User: Which surface does this minibinder cover on the YEATS domain of Schizosaccharomyces pombe transcription initiation factor TFIID subunit 14?

Target: MTTVKRTVRLITDQNVLPGGEAAVLNDQSFPVREWSIKLVCLNPQGEETDASFVDRVTYKLHPTFQNPTRTIRKPPFQIKEQGWGEFEMEIIIYYADKGGEHRFLHYLHFQQEHYHEDIELNINATRPGLLKALTAT

Starting binder: MTEEEVERLARAFLQMWQFAKAQNPDEEAVKILLSKNGRRDTYPVPFNGKNPEEVLEEIKEIIRKWAEANQ

Modelled complex:
């Protein structure tokens, strides 16, 4: 049996733009926000480390974003954007050496400036390059 | 402002334009507010028959002119 468990942490940061840029409708102001999302791994002590077993992360954003399918290949696989609205995106974590992927939905919300979601991955570690990445320090 | 910064901000405003158009059939426009160093300007972006790409370019031009005027 070659299934390995790893915990990754998806970290979201957001804030209203410091300049106060906003849309105004019916005398109500709707501020523009900036936000970012990144992915890290947790070691057994709960410390954040690079997710070095991940080849790339794909973010499928709302269709109103330019090039809404974004793929990031370097840890911590970070994306940054600006917007006014909360939305659900699909995130795809691709493992090294073509060792598979994990897909999940992430709800981008503005209720907290900083938050995270911990995800347990069950990884089929039969690919030699993926097994090596999972067992390297 | 770089063109990447203009694009990013303009797309945030376009998202609001699209939402507001769909939800407010009695309104004629949404206004975008641009602010820097205490200067505040608003610009109407009409609800009309233009497609989202045309509206995006209109918003980008507003942002570019505003940025030039408020260096």
């Amino acid at each position: 049996m070659t299934t390995v468990k790893r915990t990754v942490r998806l970290i979201t940061d957001q804030n209203v733009l410091p300049g106060g840029e906003a849309a105004v409708l019916n005398d109500q102001s709707f501020p523009v926000r900036e936000w970012s999302i990144k992915l890290v791994c947790l070691n057994p002590q709960g410390e954040e480390t690079d997710a070095s077993f991940v080849d790339r992360v794909t973010y499928k954003l709302h269709p109103t974003f330019q090039n809404p399918t974004r793929t990031i290949r370097k840890p911590p696989f970070q994306i940054k954007e600006q917007g006014w609205g909360e939305f659900e995106m699909e995130i795809i974590i691709y493992y090294a050496d073509k060792g598979g992927e994990h897909r999940f939905l992430h709800y981008l919300h503005f209720q907290q400036e900083h938050y995270h979601e911990d995800i347990e991955l069950n990884i089929n570690a039969t690919r030699p390059g993926l097994l090596k990445a999972l067992t390297a320090t | 402002m770089t063109e990447e910064e203009v694009e990013r901000l303009a797309r945030a405003f376009l998202q609001m334009w699209q939402f507001a158009k769909a939800q407010n059939p009695d309104e004629e426009a949404v206004k975008i507010l641009l602010s820097k160093n205490g200067r505040r300007d608003t610009y109407p972006v009409p609800f009309n028959g233009k497609n989202p790409e045309e509206v995006l370019e209109e918003i980008k031009e507003i942002i570019r002119k505003w940025a030039e005027a408020n260096q």

Advisor: The binder's first helix lies across a largely hydrophobic patch formed by target Ala23, Leu25, Phe30, Val32 and Trp84, bordered by polar Thr64, Gln66, Glu81 and Gln82. A binder strand also pairs with the backbone of target Ala22 and Val24. All structures and binding effects described here are computed predictions, not measurements.

User: What happens with leucine in place of binder Ala20?

Advisor: The mutant ranks far higher and becomes the best design so far. On the first helix, alanine touches only target Leu25, while leucine also reaches target Phe30. The longer side chain probably covers hydrophobic surface that a methyl group leaves exposed.

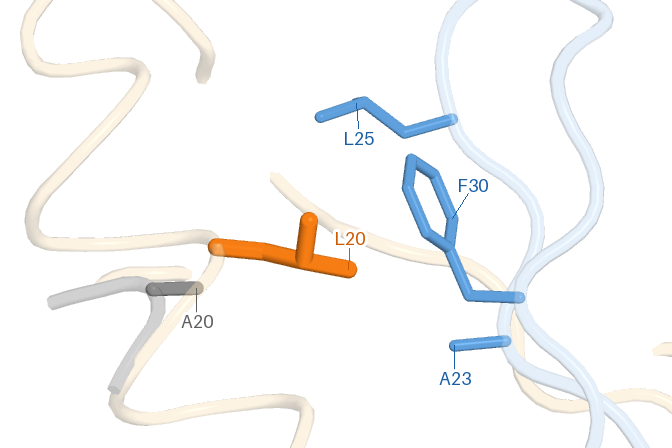
Leucine in place of Ala20, with the old side chain gray, the new one orange, and target Ala23, Leu25 and Phe30 blue. Only one of the repeated predictions is pictured each time, with dashes for its possible hydrogen bonds; the text goes by what most predictions agree on, which may be fewer bonds.

User: Keeping that leucine, what about alanine in place of Glu27?

Advisor: The ranking is about the same, so glutamate stays. From a binder loop, it rests against target Leu25 and hydrogen-bonds to target Asn26. Alanine only grazes Leu25, which suggests that those interactions add little overall.

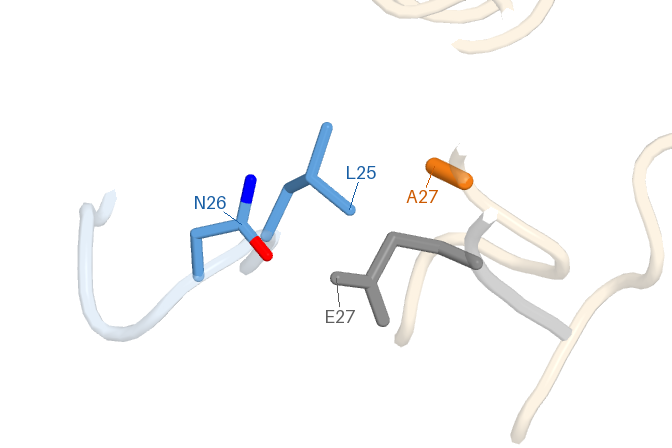
Alanine in place of Glu27, beside target Leu25 and Asn26.

User: And lysine in place of Gln18?

Advisor: Predicted affinity is essentially unchanged, and the mutation is not kept. Although this position lies on the first helix, neither side chain makes lasting contact with the target.

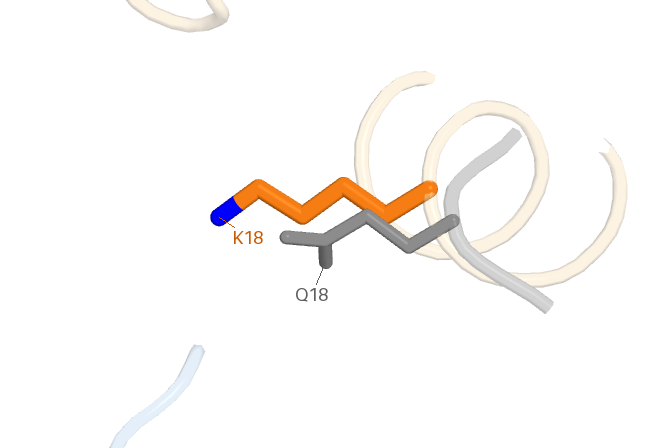
Lysine in place of Gln18, with no target residue near enough to draw.

User: How does asparagine in place of Arg11 fare?

Advisor: It ranks about level with the best design so far, which keeps arginine. That helix residue lies against target Phe65 and Gln66 and hydrogen-bonds to the backbone of target Thr64. Asparagine bonds to the Gln66 backbone instead, apparently an even trade here.

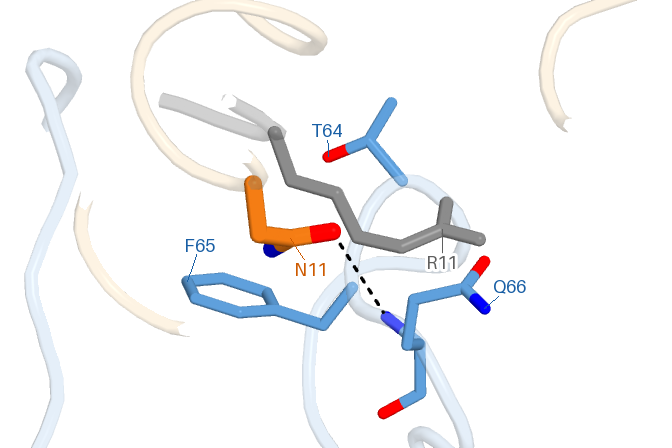
Asparagine in place of Arg11, near target Thr64, Phe65 and Gln66.

User: What does tryptophan in place of Val30 do?

Advisor: It makes no real difference by the score, so valine remains. Either residue touches target Ala23 from the binder's first strand. Elsewhere, target Leu25 gains contact with binder Phe47 but loses it with binder Leu20, and the added bulk seems to bring no net benefit.

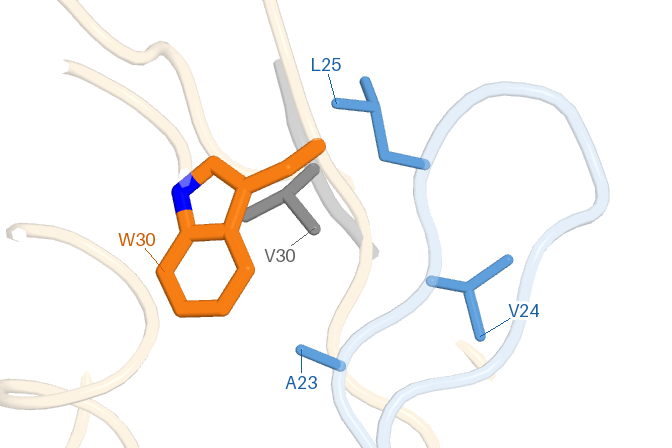
Tryptophan in place of Val30, beside target Ala23, Val24 and Leu25.

User: What about asparagine in place of Arg8?

Advisor: This mutation is expected to reduce affinity and is dropped. Early in the first helix, arginine lies along target Glu81 and Gln82 and forms a salt bridge with the glutamate. Short, neutral asparagine merely brushes Gln82, so lost reach and charge pairing are the likely cost.

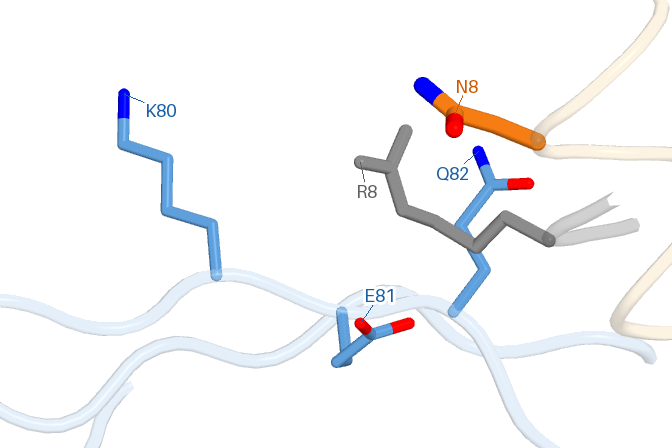
Asparagine in place of Arg8, near target Lys80, Glu81 and Gln82.

User: Suppose a mutant has isoleucine in place of Glu27 and lysine in place of Pro46?

Advisor: It is inferior by the score, and neither mutation is kept. Isoleucine still meets target Leu25 but cannot hydrogen-bond to target Asn26, while binder Leu20 and Asn24 lose touch with Leu25. Position 46, on the binder's second strand, has no stable target contact either way. The mutations' effects cannot be separated, though losing that hydrogen bond was tolerated with alanine.

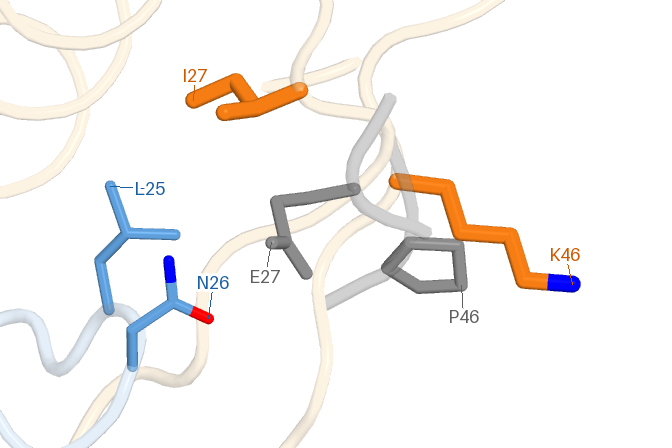
Isoleucine in place of Glu27 and lysine in place of Pro46, with target Leu25 and Asn26.

User: And isoleucine in place of Phe19?

Advisor: The mutant ranks lower, so phenylalanine stays. Both side chains lean on target Trp84 from the first helix, and the contacts do not clearly explain the drop.

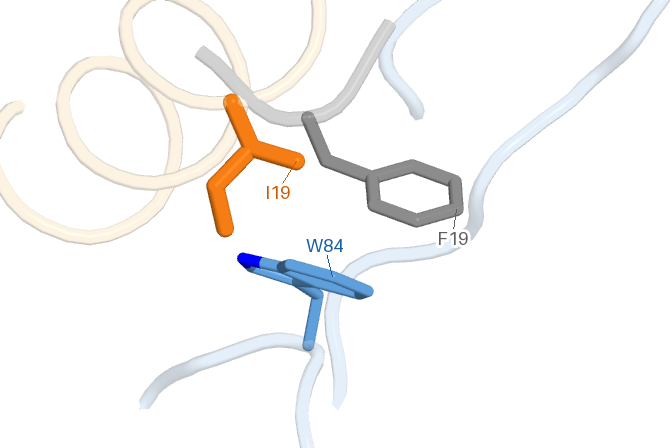
Isoleucine in place of Phe19, against target Trp84.

User: What about alanine in place of Leu20, together with serine in place of Asn51?

Advisor: This pair ranks far lower and is discarded. Alanine loses target Phe30 and scarcely reaches target Leu25, while binder loop position 51 makes no consistent target contact. Position 20 is the likely cause, since leucine alone gave a large predicted gain there.

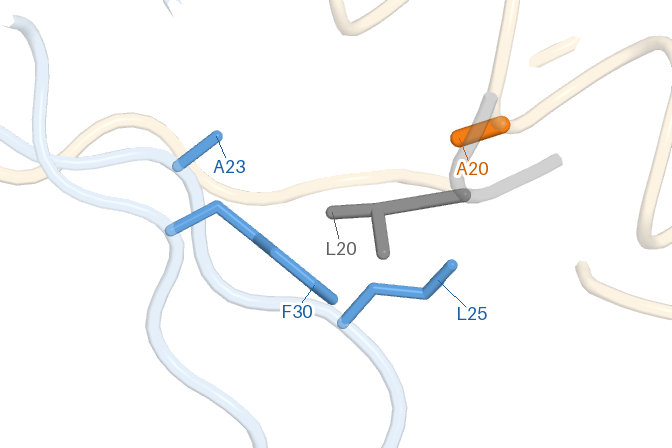
Alanine in place of Leu20, near target Ala23, Leu25 and Phe30.

User: How about leucine in place of Arg11 with asparagine in place of Leu33?

Advisor: Together they are expected to reduce affinity, so neither is adopted. Leucine at 11 gives up target Thr64 and Phe65 and only skims Gln66. On the binder strand, asparagine keeps the backbone bond to target Ala22 but loses the hydrophobic contact with target Val24. Either change could be responsible.

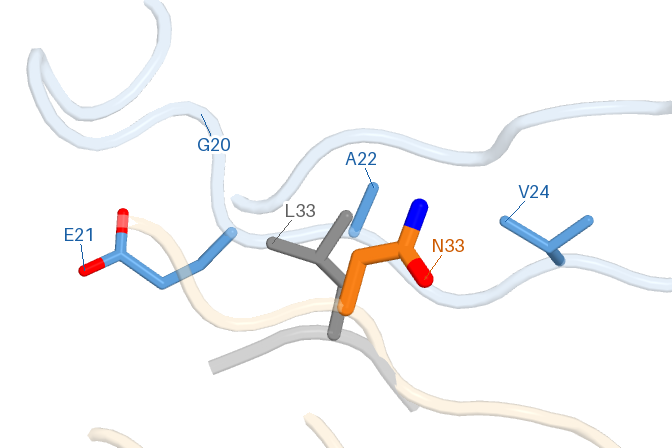
Asparagine in place of Leu33, beside target Gly20, Glu21, Ala22 and Val24.

User: What comes of leucine in place of Met16 and phenylalanine in place of Trp66?

Advisor: The mutant is superior by the score and, with both mutations, becomes the best design so far. In the middle of the first helix, leucine retains methionine's contacts with target Ala23, Phe30 and Trp84 but not Pro31 or Val32. Binder position 66, on the second helix, has no persistent target contact before or after. The less flexible leucine may suit the patch, but neither mutation can be credited alone.

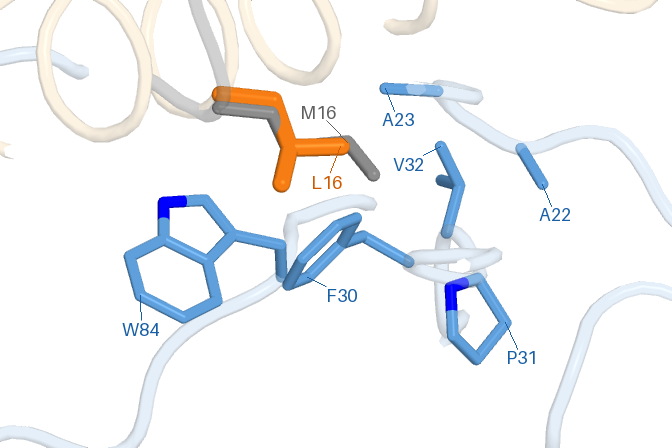
Leucine in place of Met16, among target Ala23, Phe30, Pro31, Val32 and Trp84.

User: On that design, what about tyrosine in place of Phe19?

Advisor: The ranking hardly moves, and phenylalanine is retained. Tyrosine also sits against target Trp84, and its hydroxyl gains no hydrogen bond to the target.

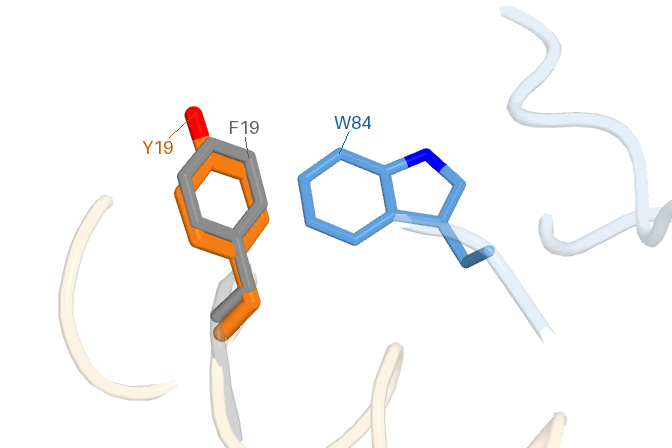
Tyrosine in place of Phe19, against target Trp84.

User: What does asparagine in place of Arg8 do in this background?

Advisor: Again it ranks lower and is dropped. The salt bridge to target Glu81 disappears, leaving only faint contact with that residue and target Gln82. The repeat strengthens the case for a long, positive side chain here.

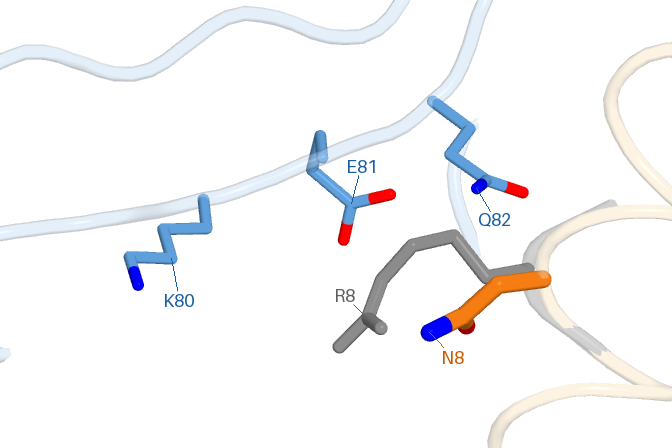
Asparagine in place of Arg8, beside target Lys80, Glu81 and Gln82.

User: And threonine in place of Phe19 plus phenylalanine in place of Lys31?

Advisor: The mutant is comparable by the score, and neither mutation carries forward. Threonine still touches target Trp84. Binder strand position 31 keeps its bond to target Val24, which runs between backbones and needs no particular side chain. A ring at binder position 19 thus seems dispensable, at least in this pairing.

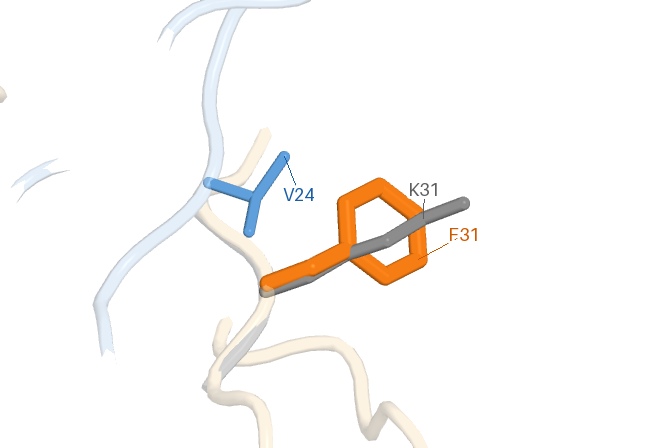
Phenylalanine in place of Lys31, beside target Val24.

User: What happens with arginine in place of Leu16?

Advisor: It is expected to reduce affinity sharply, so leucine stays. Leucine nestles among target Ala23, Phe30 and Trp84, whereas the mutant cannot be placed reliably on the target. Burying a long, charged side chain in that hydrophobic patch is the probable difficulty.

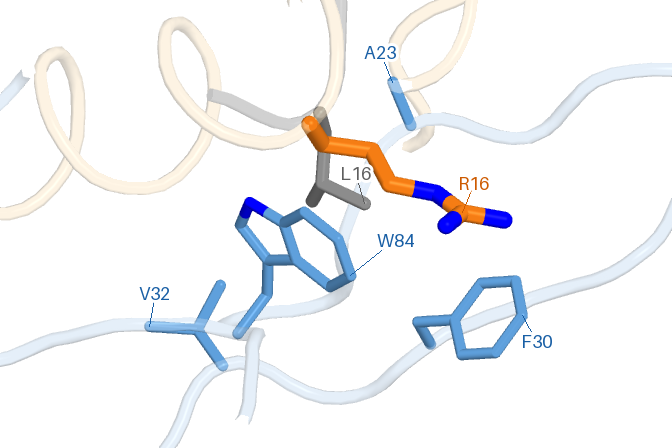
Arginine in place of Leu16, with target Ala23, Phe30, Val32 and Trp84.

User: What about serine in place of Ala12?

Advisor: Serine is inferior by the score and is not kept. Alanine, on the first helix, fits against target Val32, Gln82 and Gly83. Serine still touches Val32 and hydrogen-bonds to the backbone of Gln82 and Gly83, but those bonds may not repay the cost of stripping water from its hydroxyl.

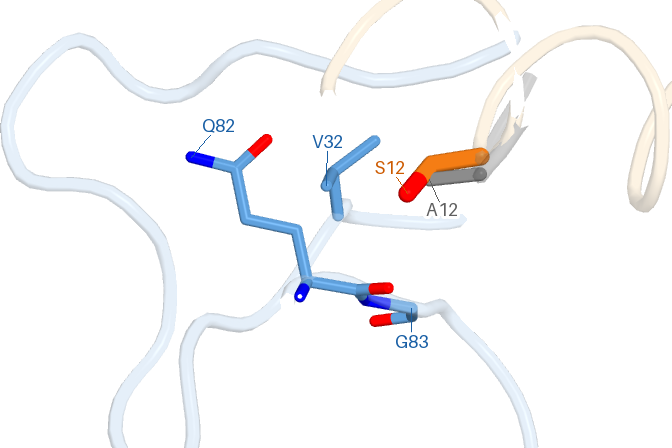
Serine in place of Ala12, against target Val32, Gln82 and Gly83.

User: How does asparagine in place of Arg11 fare on the current design?

Advisor: Here it is expected to enhance affinity, giving a new best design so far. Arginine's contacts with target Phe65 and Gln66 give way to a hydrogen bond with the backbone of target Thr64. The same mutation was neutral earlier, when arginine already made such a bond, which may explain the difference.

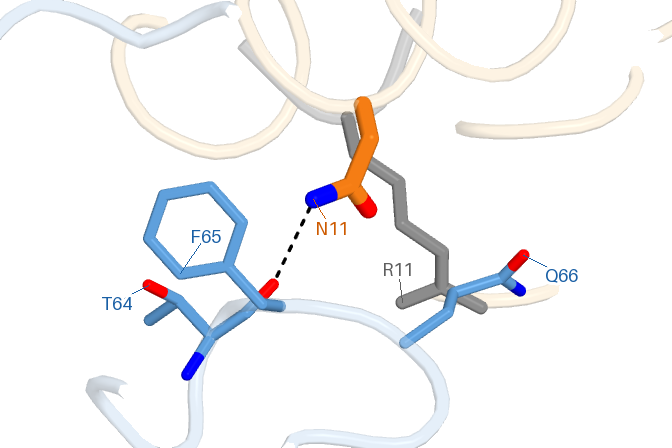
Asparagine in place of Arg11, beside target Thr64, Phe65 and Gln66.

User: And tyrosine in place of Leu9?

Advisor: That mutant ranks far lower and is set aside. From the first helix, leucine touches target Val32 and makes a backbone hydrogen bond with target Gln82. Tyrosine loses both and simply rests on Gln82. Binder Arg8 and Asn11 also lose their contacts, suggesting that the bulky ring displaces this end of the helix.

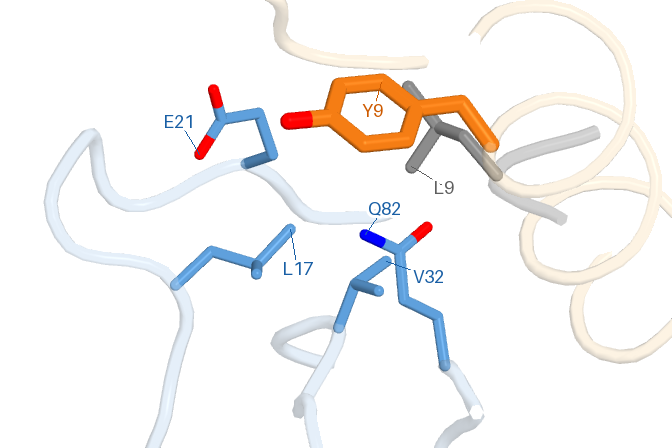
Tyrosine in place of Leu9, near target Leu17, Glu21, Val32 and Gln82.

User: Which design is best overall?

Advisor: It has asparagine in place of Arg11, leucine in place of both Met16 and Ala20, and phenylalanine in place of Trp66. It ranks far higher than the start, and its interface is predicted with confidence.

Final binder: MTEEEVERLANAFLQLWQFLKAQNPDEEAVKILLSKNGRRDTYPVPFNGKNPEEVLEEIKEIIRKFAEANQ

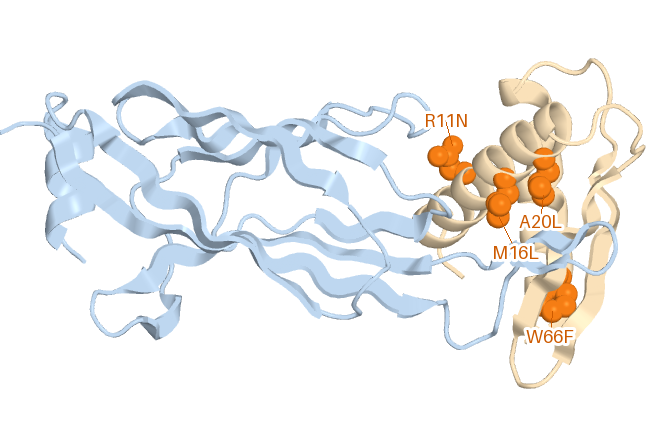
The whole final complex, with the target pale blue, the binder pale orange and the mutated side chains as orange spheres.

User: So what does this target want from a binder?

Advisor: The predictions favor a helix with well-fitted hydrophobic side chains. Leucine at binder position 20, reaching target Leu25 and Phe30, gives the clearest gain. It is joined by binder Leu16 against target Ala23, Phe30 and Trp84, and by binder Leu9 and the small Ala12 against target Val32.

At the polar border, they favor binder Arg8 beside target Glu81 and, depending on the background, binder Asn11 bonding to target Thr64. Binder strand positions 31 and 33 pair with the target backbone, while binder position 19 meets target Trp84 about equally well as phenylalanine or tyrosine.

In the binder, the predictions argue most strongly against arginine at 16, tyrosine at 9 and alanine at 20, and also against asparagine at 8, serine at 12 and isoleucine at 19.